Mutations in an antibody Fv modelled against a Chitinophaga DUF4907 protein

The starting design was an antibody Fv modelled with loops from both its heavy (VH) and light (VL) chains resting on a DUF4907 domain-containing protein from Chitinophaga. All structures and binding outcomes described here came from computation, and none was measured.

Target: MIKITKQRVFMIAGLLLLATILFQGWQRQQSAPAKMAVTGNIRLEPYAIGAGWGYRVYVNDRRFINQDQVPALSGKHVFANRDEAMRVGNLVVEKIRHQELPYVTIAELQALQVSAAVKE

Starting design: VH: QVQLQQSGAEVKKPGESLKISCEASGYSFDYNLIGWVRQMPGKGLEWMGIIFPAFSIKRYSPPFQGQVTITADRSITTAYLEWSSLKASDTAMYYCARESWNSPEQALDPWGQGTLVTVSS VL: DIQMTQSPDSLAVSLGERATINCESSQTLLVGNYGQNYLAWYQQKPGQPPKLLISWASNRESGVPDRFSGSGSGTSFTLTISSLQAEDVAVYYCQQFYSKPWTFGQGTRLEIK

Structure prediction before any mutation:
Amino acid sequence: MIKITKQRVFMIAGLLLLATILFQGWQRQQSAPAKMAVTGNIRLEPYAIGAGWGYRVYVNDRRFINQDQVPALSGKHVFANRDEAMRVGNLVVEKIRHQELPYVTIAELQALQVSAAVKE
Amino acid sequence: QVQLQQSGAEVKKPGESLKISCEASGYSFDYNLIGWVRQMPGKGLEWMGIIFPAFSIKRYSPPFQGQVTITADRSITTAYLEWSSLKASDTAMYYCARESWNSPEQALDPWGQGTLVTVSS
Amino acid sequence: DIQMTQSPDSLAVSLGERATINCESSQTLLVGNYGQNYLAWYQQKPGQPPKLLISWASNRESGVPDRFSGSGSGTSFTLTISSLQAEDVAVYYCQQFYSKPWTFGQGTRLEIK
């Protein structure tokens, strides 16, 4: 029968605590992707195109996005007015600032009340 | 005109690192996404993840999260797929493909020619 | 994740005959009040990378022959080759682009009988 002294108990407890701290640190690093701050000056502008609207995104005064169609819809659809274009453009810029892919879903278009995403 | 040119085939041993490349031409690299697709021998296509090079925004399919790293170098319009420690199960053909995130054609087109990676003892 | 299941796994069809490939998703790929299906079809010929054939379930890509057509809605989709040619020997994949991660069907191998 093995006798356990107070000294051995403290050493074992210390090693277990250290192992727990290291495992938790390793696990946090594995489970949380590094967030990279989006650098640069991001500016959003509406523009008129044909009978409708689009939006432009500039990064450090250079045009990065020129969106002349409502995304995520089959076929060619312009934004019906300036406010629709800016609401979608703001969503895209917000996603980029938060390190999200800039996809726009049809559900998001409907929530932003984009008229082309509401048939008939 | 739009082309994705991938680096050549690789033969590696388990535990070695590897970085394969996908060089884009004929379109705005910064405005488009580059995805990576794995095809294991005799198997189908698996979407691994994607990068938006302009902002280094990336997402991985859950099985590949933490297993590979996707990066890009905007100055040479090149995307990369990297392993820190290869496994025999990483033996596969790896394709890169472009995705235009804001067009009516939200599909993978075009595709690179593929890079065969063989990992064996 | 959305699972994509194709049937059959392989088929053999005589030249000039109709080939039919089915694809089923584990959830709807249709956005209800707009009526769009987030499905694509790819062709992979031996030794080649995949090539986009059809987007939005039924929209044939530029340069794709008229004998290729896509149909279906919701959870069930079909790729049809109306008159098989020798150059159509390939593996065909469906892919959903409804939500991340993108997922592919397991593939259907098409051969000449």
């Amino acid at each position: 029968m093995i006798k356990i002294t107070k000294q051995r108990v403290f050493m074992i407890a210390g090693l277990l605590l250290l192992a727990t701290i290291l495992f938790q640190g390793w696990q946090r690093q594995q489970s949380a992707p590094a967030k990279m701050a989006v650098t640069g000056n991001i500016r959003l502008e509406p523009y008129a195109i044909g009978a409708g609207w689009g939006y432009r995104v500039y990064v450090n005064d250079r045009r990065f996005i020129n969106q002349d169609q409502v995304p995520a819809l089959s076929g060619k659809h312009v934004f019906a007015n300036r406010d629709e274009a800016m609401r979608v453009g703001n969503l895209v810029v917000e996603k980029i600032r938060h390190q999200e892919l800039p996809y726009v879903t049809i559900a998001e278009l409907q929530a932003l009340q984009v008229s082309a995403a509401v048939k008939e | 005109q739009v082309q994705l040119q991938q680096s050549g085939a690789e033969v590696k041993k388990p535990g070695e690192s590897l970085k394969i490349s996908c060089e884009a031409s004929g379109y705005s690299f910064d405005y488009n996404l580059i995805g990576w697709v794995r095809q294991m021998p005799g198997k189908g296509l698996e979407w691994m993840g994607i990068i938006f090079p302009a902002f280094s925004i990336k997402r991985y399919s859950p099985p590949f999260q933490g297993q590979v790293t996707i990066t890009a170098d905007r100055s040479i319009t090149t995307a990369y797929l990297e392993w820190s420690s290869l496994k025999a199960s990483d033996t596969a053909m790896y394709y890169c493909a472009r995705e235009s995130w804001n067009s009516p054609e939200q599909a993978l087109d075009p595709w690179g020619q593929g890079t065969l990676v063989t990992v064996s003892s | 994740d959305i699972q994509m299941t194709q049937s059959p796994d392989s088929l053999a069809v005589s030249l000039g005959e109709r080939a039919t490939i089915n694809c089923e998703s584990s959830q709807t790929l249709l956005v209800g009040n707009y009526g769009q299906n987030y499905l694509a079809w790819y062709q992979q010929k031996p030794g080649q990378p995949p090539k986009l054939l059809i987007s939005w379930a039924s929209n044939r890509e530029s340069g794709v022959p008229d004998r290729f057509s896509g149909s279906g809605s919701g959870t069930s989709f079909t790729l049809t080759i109306s008159s098989l040619q020798a150059e159509d020997v390939a593996v065909y994949y469906c892919q959903q682009f409804y939500s991340k991660p993108w997922t592919f069907g397991q593939g259907t191998r098409l051969e000449i009988k």

Numbering runs sequentially along each chain rather than by an antibody scheme. Binder residues are marked VH or VL, and unmarked residues belong to the target.

CDR-H2 covered a hydrophobic patch formed by V38, the strand residues V59 and F64, and the helix residue I96. CDR-H3 reached I65, Q67 and V92, and both chains met the loop from Q99 to Y103. VL also held the loop from A72 to S74 and extended to I106, Q110 and A117. Each variant was built on and compared with the reference, the best design up to that point, initially the starting design.

VH F55R was predicted to bind much more weakly. The phenylalanine in CDR-H2 had packed against V38, V59, F64 and I96, whereas arginine kept only I96. A charged, flexible side chain was probably a poor replacement for an aromatic ring on this nonpolar surface.

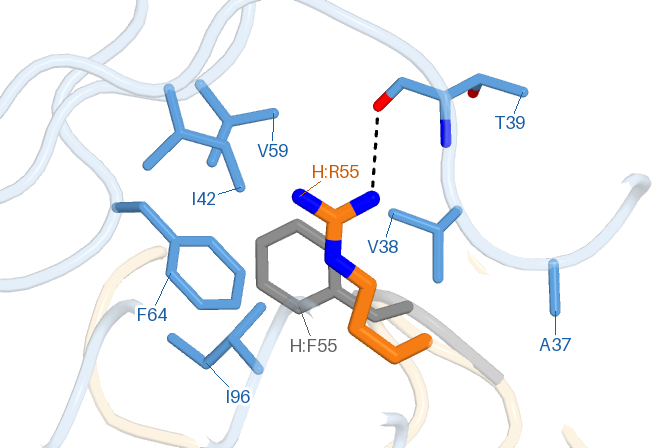
VH F55R beside V38, V59, F64 and I96, with the old side chain gray, the new one orange and target residues blue. Throughout, dashed lines are the polar contacts of just the one model drawn; the text goes by what most predictions agree on, which may be fewer bonds.

VH L33G+F55L was disfavored by the calculation. Glycine gave up the packing of VH L33 on Y103, while leucine at VH 55 reached the same residues as phenylalanine. VH F52 also lost I96. Reduced cover over Y103 or a looser fit of the smaller leucine could have been responsible, but the pair did not separate these effects.

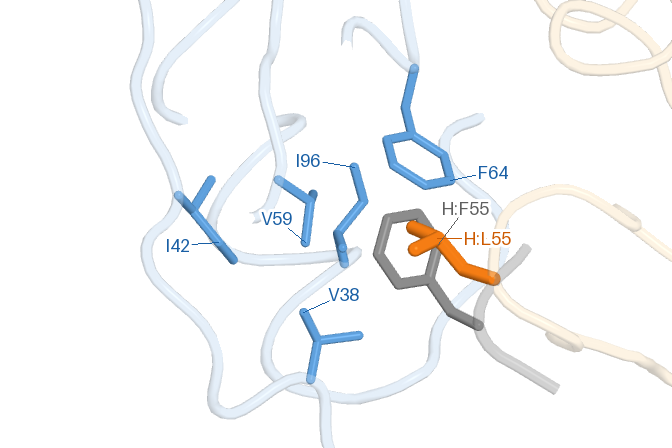
VH F55L with V38, V59, F64 and I96.

For VH Y31M+E99L, the predicted effect was neutral. Methionine retained the tyrosine's contact with I65 and added N66. Leucine still packed on Y103 but could not form the glutamate's hydrogen bond to it. That bond appeared dispensable here, although new packing, including VH Q106 on Y103, may have offset its loss.

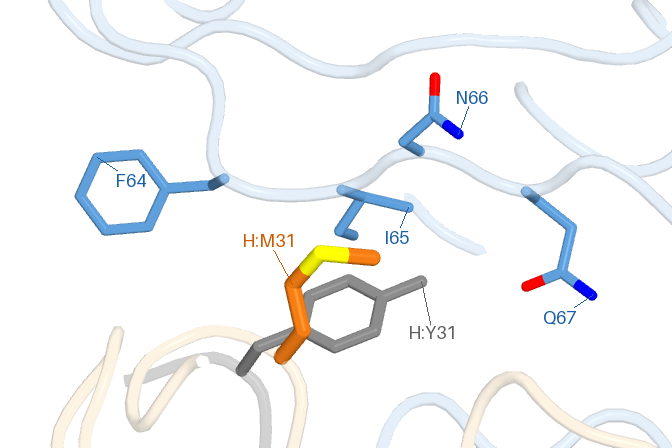
VH Y31M with the target segment from F64 to Q67.

VH S56N left predicted binding essentially unchanged. Serine had only grazed M36, and asparagine only grazed Q99, consistent with a peripheral position that accepts either small polar residue.

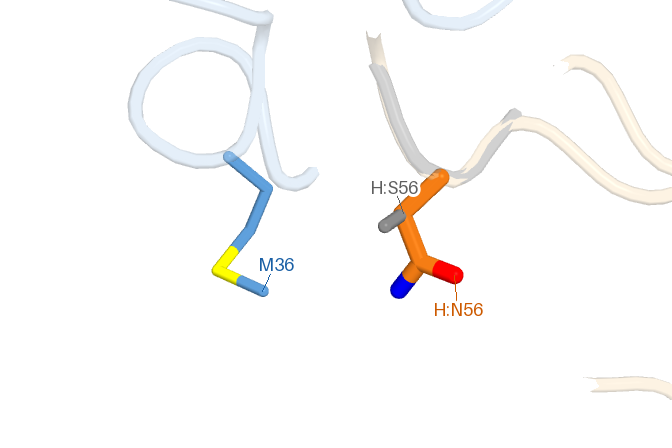
VH S56N near M36.

VH I57M was predicted to impair binding. Isoleucine had lain against I96, Q99, E100 and L101. Methionine lost E100, the pose shifted, and VH F52 exchanged I96 for L101. The compact, branched isoleucine may have seated CDR-H2 better than a longer, more flexible chain.

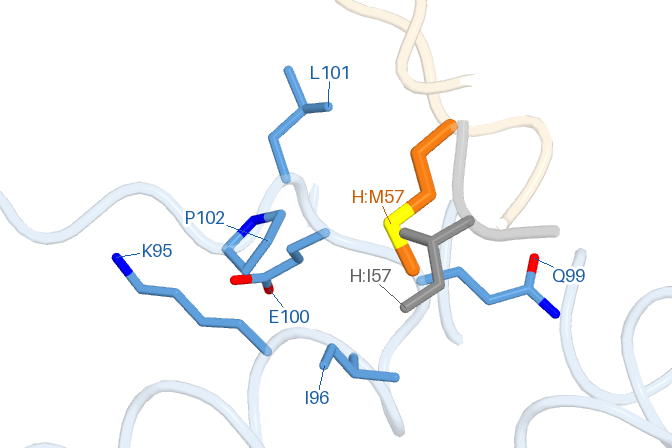
VH I57M with I96 and the loop from Q99 to P102.

The calculation neither favored nor disfavored VH L33F. The ring extended the leucine's contact with Y103 to L101 and P102, and VH Y31 gained hydrogen bonds to the backbone of F64 and I65, but VH F55 lost V59. The site evidently had room for a larger hydrophobic residue, without a net predicted gain.

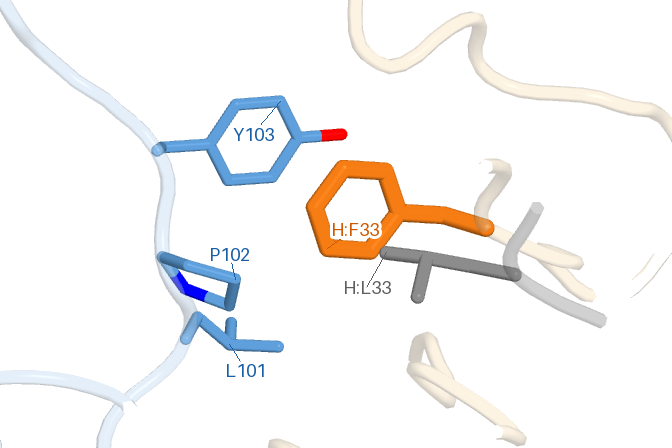
VH L33F with L101, P102 and Y103.

VH F55G+I57L was expected to hurt binding. Glycine left the hydrophobic patch largely uncovered, only brushing V38 and F64. Leucine kept Q99 and E100 but lost I96 and L101. Both mutations removed nonpolar packing, so either could have contributed.

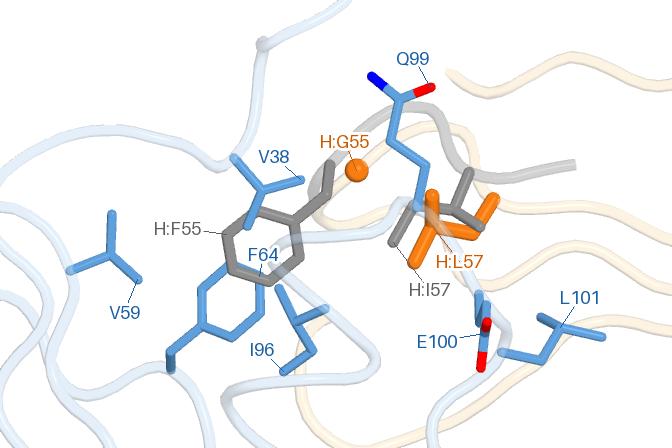
VH F55G+I57L with V38, V59, F64, I96 and the loop from Q99 to L101.

VL Y34Q+W102M was predicted to be deleterious. The CDR-L1 tyrosine had packed on L73, I106, A117 and K119, and glutamine replaced all of this with a hydrogen bond to the A116 backbone. In CDR-L3, methionine did not maintain the tryptophan's contact with Y103. The lost aromatic surface was a likely cause, though the share of each ring was unresolved.

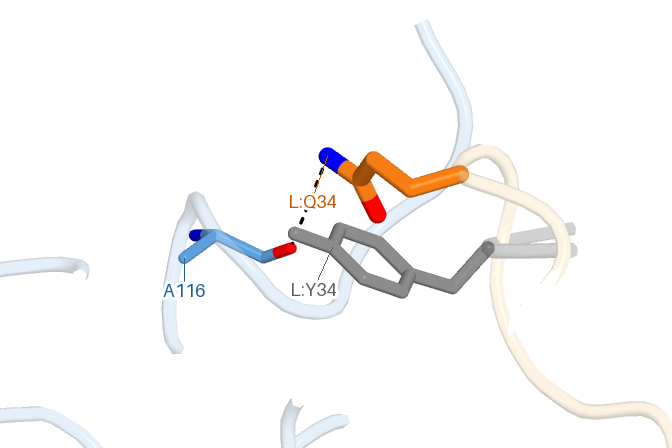
VL Y34Q near A116, with the old binder laid onto the new pose.

Weaker binding was predicted for VH F52V+I57N. Valine kept P102 but no longer reached I96. Asparagine formed a hydrogen bond to the E100 backbone while giving up I96 and L101. The new polar contact apparently did not compensate for the packing lost by the pair.

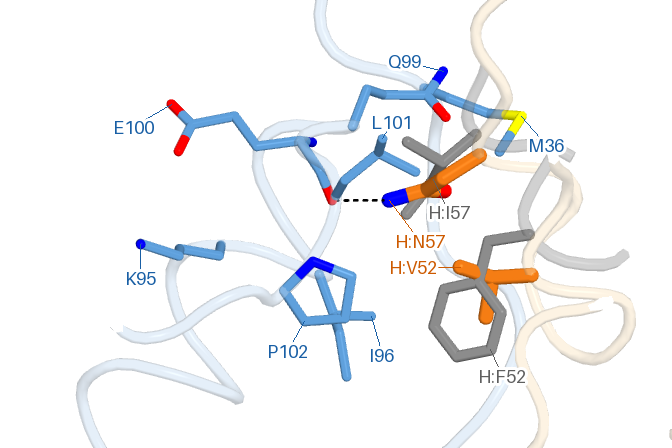
VH F52V+I57N with I96 and the loop from Q99 to P102.

VL Y38S was predicted to be neutral. The tyrosine's hydrogen bond to the A72 backbone disappeared, and serine made no stable contact. VL Q36 also bonded to that backbone, which may have made the tyrosine redundant.

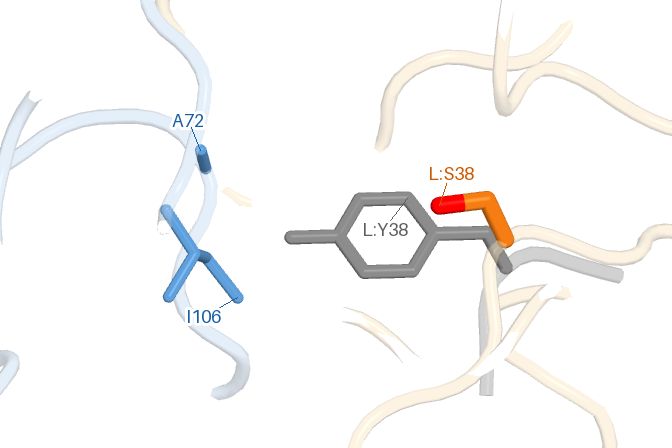
VL Y38S with A72 and I106.

The calculation disfavored VH W101D. This CDR-H3 tryptophan had spanned I65, V92, P102 and Y103, and aspartate retained only Y103. The neighboring VH N102 also lost its backbone hydrogen bond to Q67. A short, charged side chain probably could not fill this largely nonpolar site or hold the loop in place.

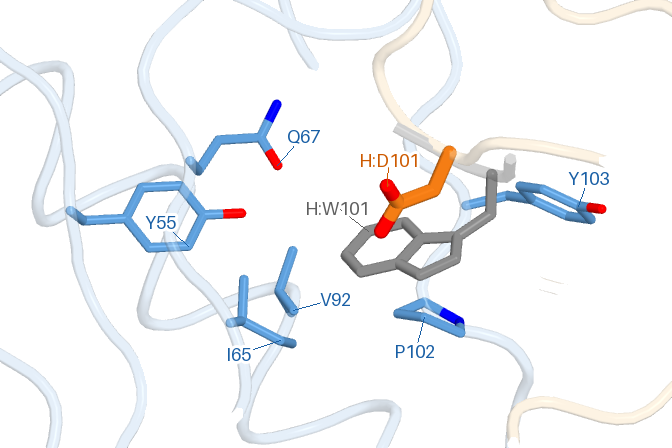
VH W101D with I65, Q67, V92, P102 and Y103.

VH F55V+E99L was predicted to bind more weakly. Valine touched only F64 within the hydrophobic patch, leucine again packed on Y103 without a hydrogen bond, and VH N102 lost some of its hold on Q67. Because VH E99L had been tolerated alongside VH Y31M, the short valine was the likelier cause, although it was not tested alone.

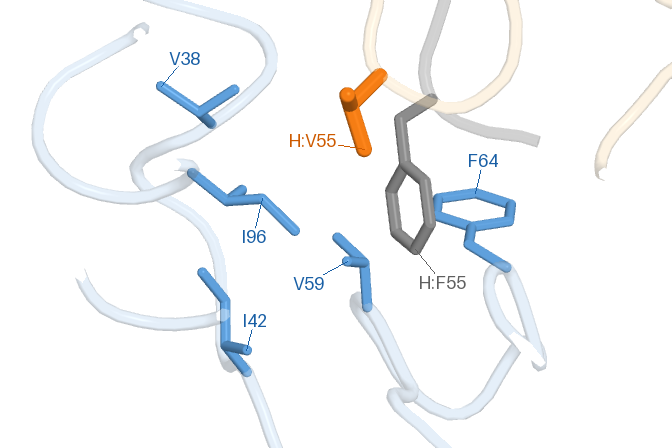
VH F55V with V38, V59, F64 and I96.

VL N33W was expected to hurt binding. It traded the asparagine's hydrogen bond to Q110 for packing on K119, and VL Q36 lost its hydrogen bonds to the backbone of A72 and S74. The bulky indole may have disturbed the seating of CDR-L1. With no variant yet preferred, the starting design remained the reference.

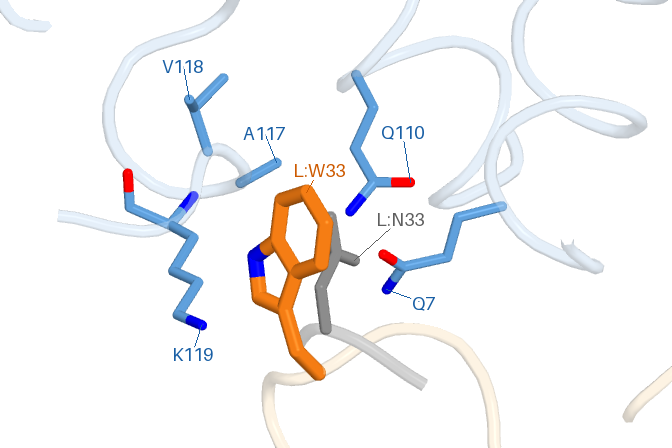
VL N33W with Q110, A117, V118 and K119.

VH A54G was predicted to improve binding. Alanine had packed on F64, whereas glycine made only marginal contact, so the contacts did not explain the gain. Glycine may have eased the backbone conformation of CDR-H2 beside VH F55. The mutation was kept, and this variant became the reference.

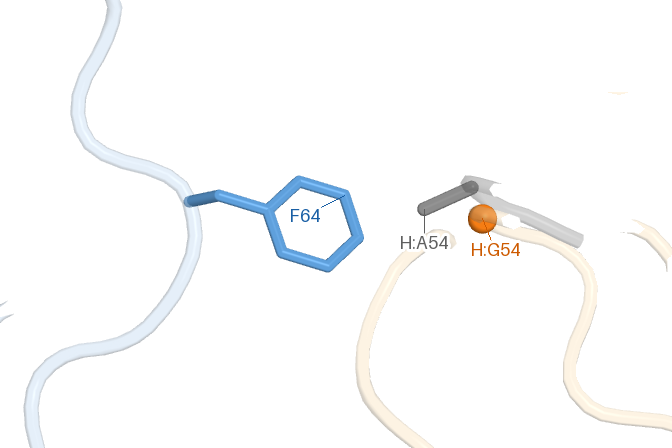
VH A54G beside F64.

VH Y31E+A107T, added to VH A54G, was predicted to bind more tightly. Glutamate kept the packing that tyrosine made on F64 and I65 in the reference and added a salt bridge to R63. Neither alanine nor threonine at VH 107 made stable target contact. VH F55 gained I65 and VH Q106 gained Y103, while VH I50 lost L101 and VH F52 lost I96. Charge pairing was a plausible explanation, but an indirect effect of the threonine on CDR-H3 could not be excluded. Both mutations were carried forward.

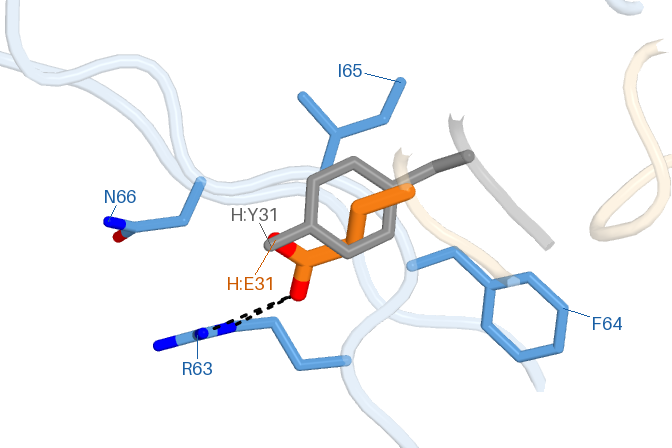
VH Y31E with the target segment from R63 to N66.

The best design overall was VH Y31E+A54G+A107T. It was strongly favored over the starting design by the calculation, and its interface was predicted with confidence.

Final design: VH: QVQLQQSGAEVKKPGESLKISCEASGYSFDENLIGWVRQMPGKGLEWMGIIFPGFSIKRYSPPFQGQVTITADRSITTAYLEWSSLKASDTAMYYCARESWNSPEQTLDPWGQGTLVTVSS VL: DIQMTQSPDSLAVSLGERATINCESSQTLLVGNYGQNYLAWYQQKPGQPPKLLISWASNRESGVPDRFSGSGSGTSFTLTISSLQAEDVAVYYCQQFYSKPWTFGQGTRLEIK

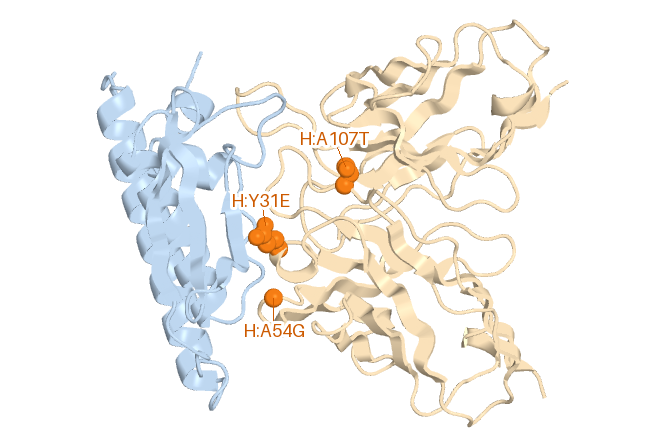
The final complex, with the target pale blue, the binder pale orange and side chains that differ from the start as orange spheres.

Overall, the predictions favored a hydrophobic core: phenylalanine at VH 55 over V59, F64 and I96, isoleucine at VH 57 against I96 and L101, and tryptophan at VH 101 between I65 and Y103. Evidence from paired mutations also supported aromatic residues at VH 52, VL 34 and VL 102, and a hydrophobic residue at VH 33. Around this core, the preferred design had glycine at VH 54 and an acidic VH 31 facing R63, the latter tested only with threonine at VH 107. It also retained the hydrogen bonds of VH N102 to Q67 and of VL Q36 to the backbone of A72 and S74. VH 56 and VL 38 tolerated the substitutions tried. The predictions argued against charged or small residues in the core, methionine at VH 57, tryptophan at VL 33, and trading broad nonpolar packing for an isolated hydrogen bond.